# Shaping an antibody against a stress-response A/B barrel protein

This site poses a problem of mixed chemistry. Its helices and strands place hydrophobic side chains, which favor burial, beside histidines and charged groups, which need water or a polar partner. An antibody has to accommodate both. The target is a stress-response A/B barrel domain-containing protein from Saprolegniaceae.

Target sequence: MEHIVLFQFNPEVTPEAITAFGNSILALKEVVPGIIDMAFGEDLKVGHAQNFTHGLVARMESPEVLEAYLIHPDHVAVVKVLHEIVANFLAFDFLSSRDAPTRA

Starting antibody Fv: VH: QVQLVQSGAEVKKPGSSVKVSCKASGYTFIFYGISWVRQAPGQGLEYLGIINPNDGKTNYNEKFKGRVTITADKSTSTAYMELSSLRSEDTAVYYCARAEVYFGVILDSFDVWGQGTMVTVSS VL: DVVMTQSPLSLPVTLGQPASISCRSSQSLLYDDYYTLLYWFQQRPGQSPRRLIYEVSNRASGVPDRFSGSGSGTDFTLKISRVEAEDVGVYYCMQSVEYPVTFGQGTKLEIK

Computed backbone of the complex, before any changes:
Amino acid sequence: MEHIVLFQFNPEVTPEAITAFGNSILALKEVVPGIIDMAFGEDLKVGHAQNFTHGLVARMESPEVLEAYLIHPDHVAVVKVLHEIVANFLAFDFLSSRDAPTRA
Amino acid sequence: QVQLVQSGAEVKKPGSSVKVSCKASGYTFIFYGISWVRQAPGQGLEYLGIINPNDGKTNYNEKFKGRVTITADKSTSTAYMELSSLRSEDTAVYYCARAEVYFGVILDSFDVWGQGTMVTVSS
Amino acid sequence: DVVMTQSPLSLPVTLGQPASISCRSSQSLLYDDYYTLLYWFQQRPGQSPRRLIYEVSNRASGVPDRFSGSGSGTDFTLKISRVEAEDVGVYYCMQSVEYPVTFGQGTKLEIK
Repeated sequence: MEHIVLFQFNPEVTPEAITAFGNSILALKEVVPGIIDMAFGEDLKVGHAQNFTHGLVARMESPEVLEAYLIHPDHVAVVKVLHEIVANFLAFDFLSSRDAPTRA
Repeated sequence: QVQLVQSGAEVKKPGSSVKVSCKASGYTFIFYGISWVRQAPGQGLEYLGIINPNDGKTNYNEKFKGRVTITADKSTSTAYMELSSLRSEDTAVYYCARAEVYFGVILDSFDVWGQGTMVTVSS
Repeated sequence: DVVMTQSPLSLPVTLGQPASISCRSSQSLLYDDYYTLLYWFQQRPGQSPRRLIYEVSNRASGVPDRFSGSGSGTDFTLKISRVEAEDVGVYYCMQSVEYPVTFGQGTKLEIK
């Protein structure tokens, strides 16, 4: 399954604070079993990003892994920081569609 | 500074409804839930329910059997609690309180309270 | 519903002396192996409740260090190391592990 979050940071937030925030999210891959991959980065400004400037994509084995991730103390600590530095965010979660199996 | 400011005192007759407002300021309204708690004169605290303003989802104390309705208006950062079919035992001070809700779980709850709204139900 | 039982319900105390309030829950307040969702609130006369302690033992911002919380599972305690005149009021424990949120009956602290 796919966990997506888009962020708009408060104007006064420094690039260093954004980097530290992203690193704190990425560290969760090492402590929550069942996270396949995580990425955090700045929008490439192709268009249609509205006011969001950064994004997170996390691939997880199951909705149960997402639930464990969301309540994990380290994730709750990240959310507390988010509430102080983020002006707006959008979270979107879906079950991954599969291409036809070729190497099962 | 985080504040919750409630509407003024109300005097109501039995069988009527009351709607109390709770205006939030000093934080991003949709990041936190708003709960409602009441206190009858000389009595303890009683939970009524909670709303998540981000998606409008609510959870109510079943004791009130559908008499309570909690709503939120994102554009004004204001939550509302409406109690219908009022009885004399509904006479109480009604409080709103901020709560952190993480995917249906109330963590780090009730860090900020409103000033309270006295609702008096008398014939 | 989770029943929260406080003891004592009335607590006269001499200024400068310690005070202790017990709270017992009808079930464990441990959530998901990480959290014990037990809180303490203070309500001074004529005021709204104020959060003192969250998650058993963490003092809320601006709460003096003479307040401390402890306990686990179903048995919890709020302590005031030296009672001051401004500590007069009613103290409530609360759980949020299950809906509906429930409070203890309150403990009225008075200076004798």

All structures and effects on binding here are computed predictions, not measurements. Numbering is sequential along each chain. Antibody residues are marked heavy or light, and unmarked residues belong to the target. Each design modifies the running best, initially the starting antibody, and its changes carry forward only if it takes that place.

## Design 1

Q: Heavy F103, in CDR-H3, rests against target L70. What follows from changing F to W at position 103?

A: Predicted binding is about the same, so phenylalanine stays. Tryptophan still meets L70, and heavy L107 picks up V76, but the larger ring itself finds no new partner.

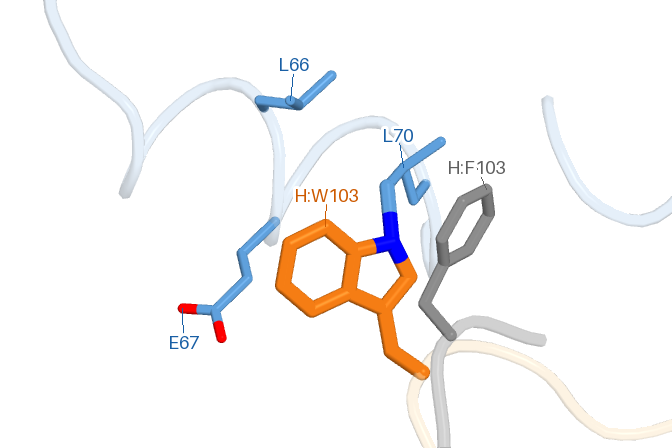
Heavy F to W at position 103 near target L66, E67 and L70, with the old side chain gray, the new one orange and target residues blue. Throughout, dashed lines are the polar contacts of just the one model drawn; the text goes by what most predictions agree on, which may be fewer bonds.

## Design 2

Q: Heavy E100 forms a salt bridge with K80 and a hydrogen bond with H83, heavy Y102 covers V76 and V79, and heavy L107 meets I71. What happens with E to Y at position 100, Y to V at 102 and L to I at 107?

A: The modelled interaction gets weaker. Heavy Y100 takes over V76 and V79, heavy V102 meets L70 and I71, heavy I107 keeps I71, and heavy F103 adds E67. The rearranged packing may not repay the lost polar bonds.

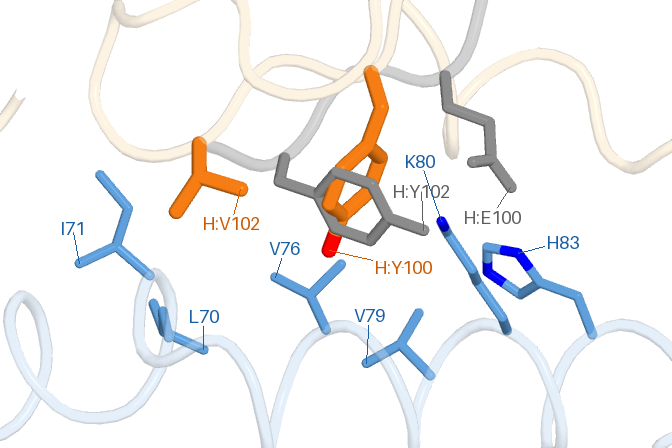
Heavy Y to V at position 102 and E to Y at 100, with target L70, I71, V76, V79, K80 and H83.

## Design 3

Q: Heavy I30, in CDR-H1, grazes N88, while heavy L107 lies against I71. How do I to R at position 30 and L to F at 107 fare?

A: They bring a predicted gain and become the running best. Heavy R30 hydrogen-bonds to N88 and heavy F107 keeps I71. Heavy Y102 adds K80, and heavy F103 reaches V5 and H75. Together these apparently outweigh losing the heavy E100 hydrogen bond to H83 and the heavy D108 salt bridge to K80.

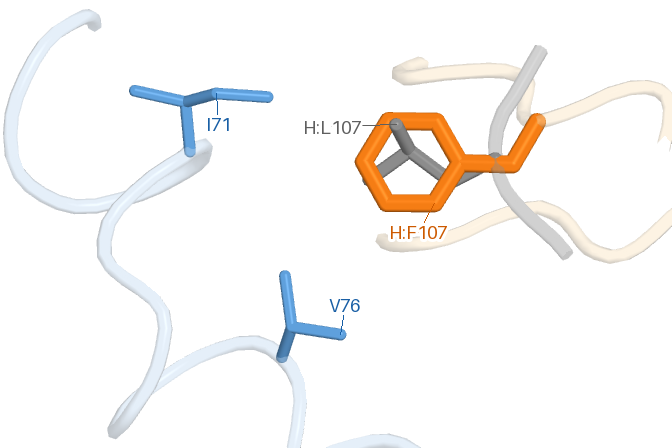
Heavy L to F at position 107, with target I71 and V76.

## Design 4

Q: Heavy V105 and light D32 both touch I71. Light Y35, in CDR-L1, hydrogen-bonds to the I71 backbone and lies against I71 and P73. What comes of heavy V to I at position 105, light D to S at 32 and light Y to W at 35?

A: The combination is expected to enhance affinity and is carried forward. Heavy I105 spans L70 and I71, light S32 retains I71, and light W35 keeps the backbone bond while covering P73 and V76. Extra hydrophobic contact and the removal of a charge beside I71 may both contribute.

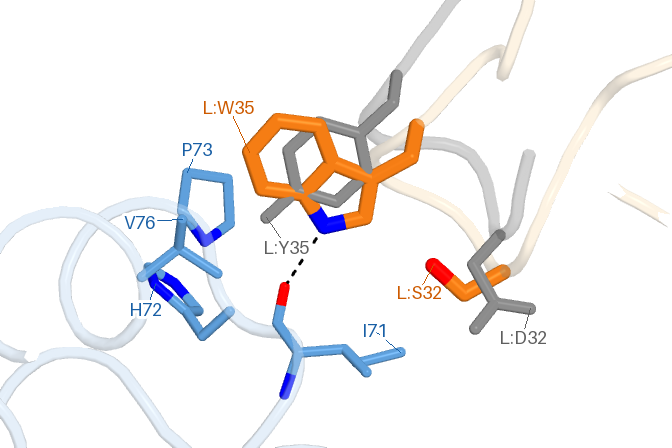
Light Y to W at position 35 and D to S at 32, with target I71, H72, P73 and V76.

## Design 5

Q: Heavy Y102 lies across V76, V79 and K80. What does Y to L at position 102 do?

A: It is predicted to weaken binding. Leucine only brushes L70 and V76, and heavy F103 loses H3, V5 and H75. The tyrosine probably both covers the helix and helps position its neighbor.

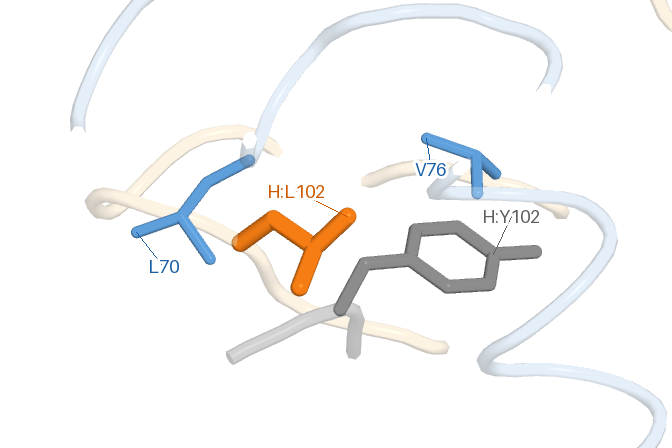
Heavy Y to L at position 102, with target L70 and V76 and the old binder laid onto the new pose.

## Design 6

Q: Heavy F31 sits against H83, V86 and F89, and heavy V101 skims V79 and H83. What follows from F to N at position 31 with V to H at 101?

A: The result is a large predicted loss. The antibody has no reliable placement, so new contacts cannot be read. Removing a ring from a largely hydrophobic patch is a plausible cause, though this pair does not isolate it.

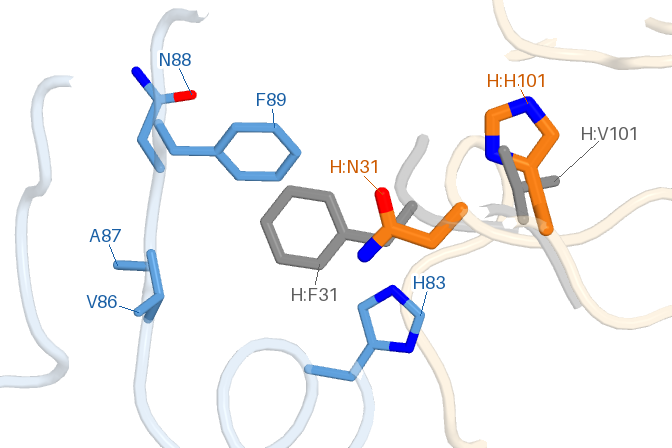
Heavy F to N at position 31 and V to H at 101, with target H83, V86 and F89.

## Design 7

Q: Heavy E100 now only grazes K80, heavy I105 covers L70 and I71, and light Y34 meets I71, H72 and P73. What about heavy E to D at position 100, heavy I to E at 105 and light Y to R at 34?

A: These changes are expected to hurt greatly, and the binding geometry becomes uncertain. Two put charges where uncharged side chains were packed, which may make burial too costly.

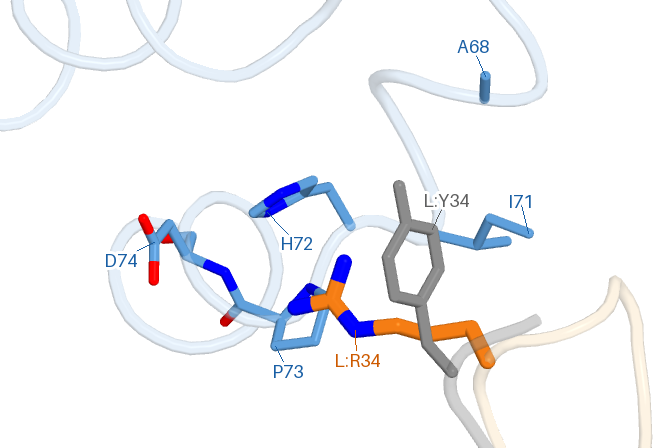
Light Y to R at position 34, with target I71, H72 and P73 and the variant laid onto the earlier pose.

## Design 8

Q: In the running best, heavy F103 contacts strand residues H3, V5, F89 and A91 and helix residues L70, H75, V79 and L82. What is the effect of F to Q at position 103?

A: The modelled interaction gets much weaker. Glutamine keeps only L70, heavy Y102 loses K80, and heavy I105 loses L70 and I71. A restored salt bridge from heavy D108 to K80 does not compensate. The ring seems to fill a hydrophobic pocket between helices and sheet that suits an amide poorly.

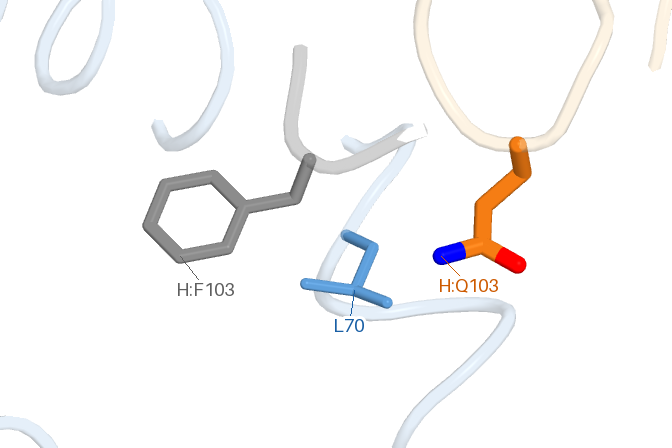
Heavy F to Q at position 103, with target L70 and the old binder laid onto the new pose.

## Design 9

Q: Heavy F31 touches H83, V86 and F89, heavy V101 brushes V79 and H83, and heavy F103 occupies the pocket. How do F to V at position 31, V to Y at 101 and F to Q at 103 fare?

A: They are expected to reduce affinity sharply. Heavy V31 keeps H83 and F89, heavy Y101 finds no stable partner, and heavy Q103 meets only L70. The antibody shifts, gaining CDR-H1 contacts with V86, A87 and N88 while shedding helix contacts. The added tyrosine apparently cannot replace the rings removed.

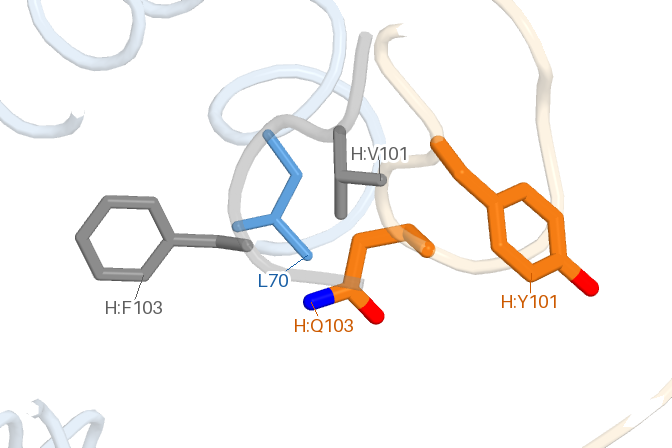
Heavy F to Q at position 103 and V to Y at 101, with target L70 and the old binder laid onto the new pose.

## Design 10

Q: Heavy F31 rests on H83, V86 and F89. What does F to Q at position 31 do alone?

A: It is predicted to weaken binding greatly, leaving no dependable pose. This isolates the importance of the phenylalanine, whose flat, nonpolar face probably suits the patch better than a flexible amide does.

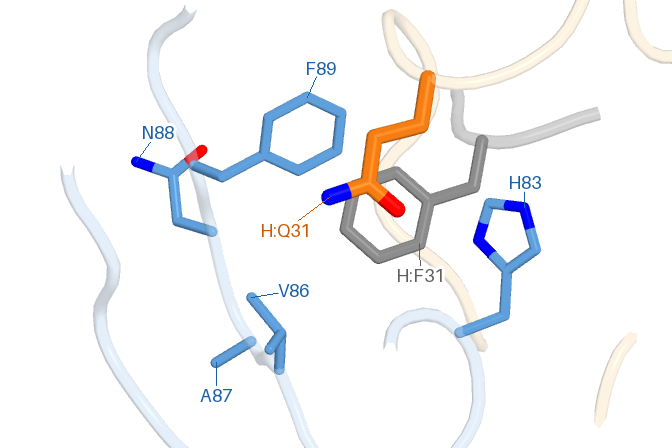
Heavy F to Q at position 31, with target H83, V86 and F89.

## Design 11

Q: Light W35 hydrogen-bonds to the I71 backbone and covers P73 and V76. What happens on reverting W to Y at position 35?

A: Predicted affinity is essentially unchanged, and tryptophan stays. Tyrosine makes the same bond and lies against I71 and P73. Either ring seems adequate, which suggests that design 4 owes more to its other changes.

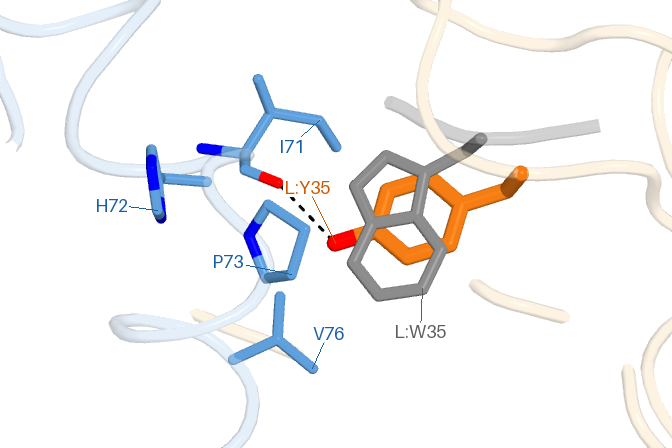
Light W to Y at position 35, with target I71, H72, P73 and V76.

## Design 12

Q: Heavy G104 has no lasting contact with the target. What comes of G to S at position 104?

A: The change is expected to help and joins the running best. Serine just brushes L70, while heavy F103 loses H3 and L82, so the contacts do not explain the gain. Reduced loop flexibility is one possibility.

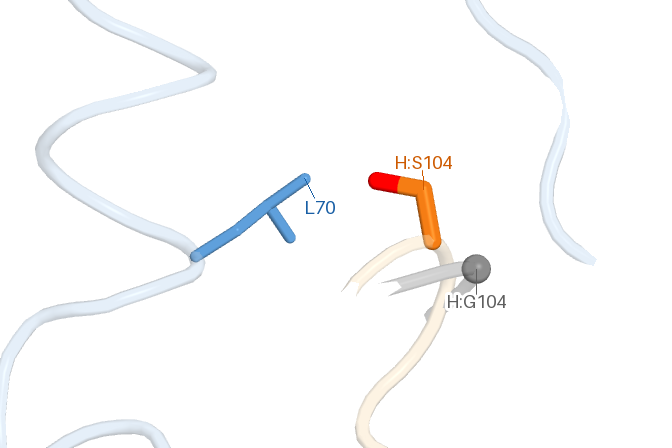
Heavy G to S at position 104, with target L70.

## Design 13

Q: Heavy T28 skims V86 and A87, and heavy F103 contacts V5, L70, H75, V79, F89 and A91. What follows from T to A at position 28 with F to S at 103?

A: A large predicted loss follows. Heavy A28 has no stable contact and heavy S103 retains only L70. The emptied pocket is the likelier cause, given design 8.

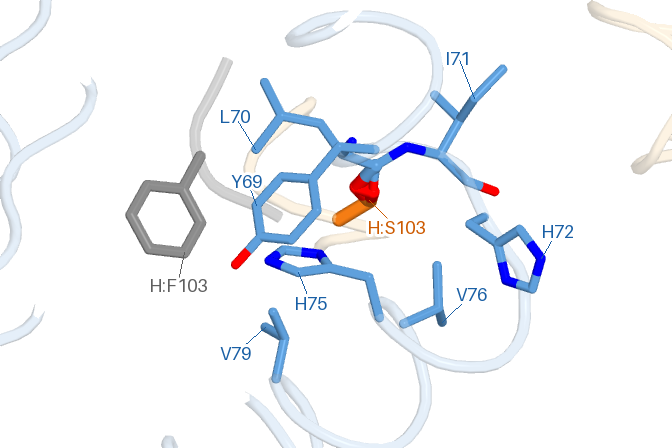
Heavy F to S at position 103, with target L70, H75 and V79 and the old binder laid onto the new pose.

## Design 14

Q: Heavy V101 grazes V79 and H83, and heavy Y102 covers V76, V79 and K80. Light W35 bonds to the I71 backbone and touches I71, P73 and V76. What about heavy V to H at position 101, heavy Y to W at 102 and light W to V at 35?

A: The modelled interaction gets far weaker, with no trustworthy placement. Valine cannot supply the side-chain hydrogen bond, and the bulkier heavy residues may crowd the helix, but these effects cannot be separated.

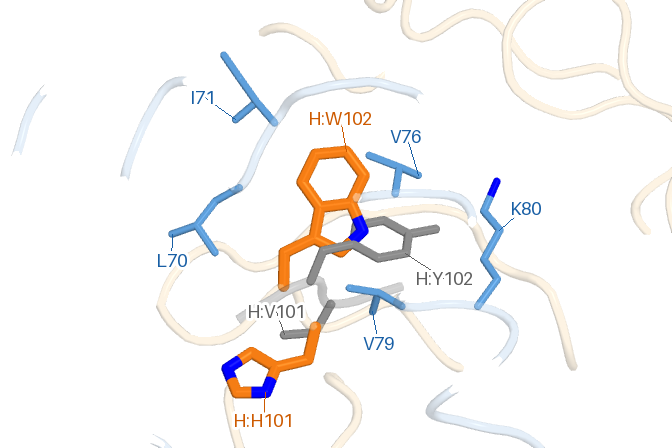
Heavy Y to W at position 102 and V to H at 101, with target V76, V79 and K80.

## Design 15

Q: Heavy R30 hydrogen-bonds to N88, heavy V101 brushes V79 and H83, and heavy I105 spans L70 and I71. How do R to E at position 30, V to T at 101 and I to M at 105 fare?

A: They are expected to reduce affinity. Heavy E30 lets go of N88, heavy M105 keeps only I71, and heavy F107 loses I71. New hydrogen bonds to H83, from the heavy T101 backbone and heavy Y32, apparently fall short of repaying this.

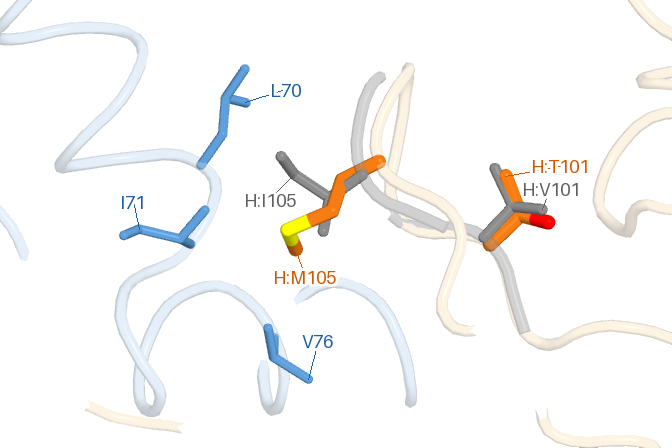
Heavy I to M at position 105 and V to T at 101, with target L70, I71 and V76.

## Design 16

Q: Heavy R30 bonds to N88, light Y34 covers I71, H72 and P73, and light E98, in CDR-L3, has no consistent target partner. What happens with heavy R to I at position 30, light Y to G at 34 and light E to Q at 98?

A: The set is expected to hurt badly, and no reliable pose emerges. The starting antibody docks with heavy I30, so suspicion falls mainly on the missing light Y34 ring, although it is not tested alone.

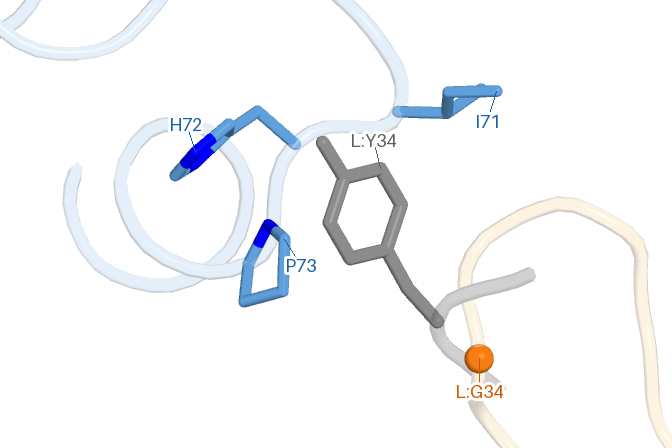
Light Y to G at position 34, with target I71, H72 and P73.

## Design 17

Q: Heavy F31 still meets H83, V86 and F89. What is the effect of F to S at position 31?

A: The predicted loss is large, and the antibody cannot be placed with confidence. Serine is probably too small and polar to cover this patch, consistent with the losses in every design that removes this ring.

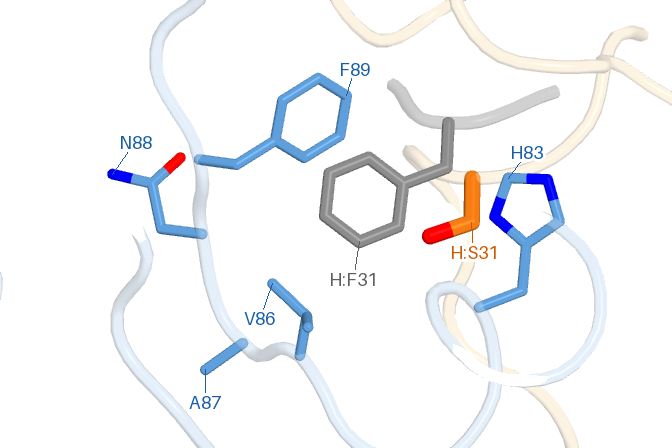
Heavy F to S at position 31, with target H83, V86 and F89.

## What this target wants

Design 12 is the overall best, with a confidently modelled interface and a large predicted gain over the start. Its heavy chain carries I to R at position 30, G to S at 104, V to I at 105 and L to F at 107. Its light chain carries D to S at 32 and Y to W at 35.

Final sequence: VH: QVQLVQSGAEVKKPGSSVKVSCKASGYTFRFYGISWVRQAPGQGLEYLGIINPNDGKTNYNEKFKGRVTITADKSTSTAYMELSSLRSEDTAVYYCARAEVYFSIIFDSFDVWGQGTMVTVSS VL: DVVMTQSPLSLPVTLGQPASISCRSSQSLLYSDYWTLLYWFQQRPGQSPRRLIYEVSNRASGVPDRFSGSGSGTDFTLKISRVEAEDVGVYYCMQSVEYPVTFGQGTKLEIK

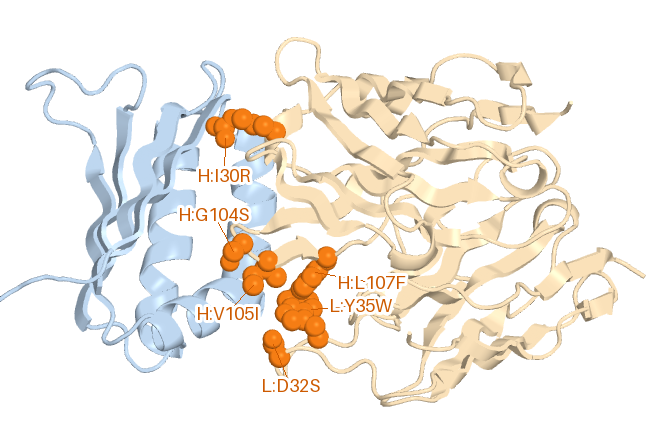
The final complex, with the target pale blue, the binder pale orange and side chains that differ from the start as orange spheres.

The predictions favor aromatic anchors: heavy F31 against H83, V86 and F89, and heavy F103 between helices and sheet, supported by heavy Y102 across V76, V79 and K80. Around L70, I71 and P73 they favor uncharged packing from heavy I105, heavy F107 and light Y34, with tyrosine or tryptophan at light 35 bonding to the I71 backbone. Serine is preferred to glycine at heavy 104, and heavy R30 supplies a hydrogen bond to N88. The evidence for heavy 30, 105 and 107 and light 34 comes only from combined changes.

The predictions disfavor small or polar replacements for either phenylalanine anchor, leucine at heavy 102 and, less certainly, new charges beside I71. In these models, extra polar bonds do not make up for lost hydrophobic packing.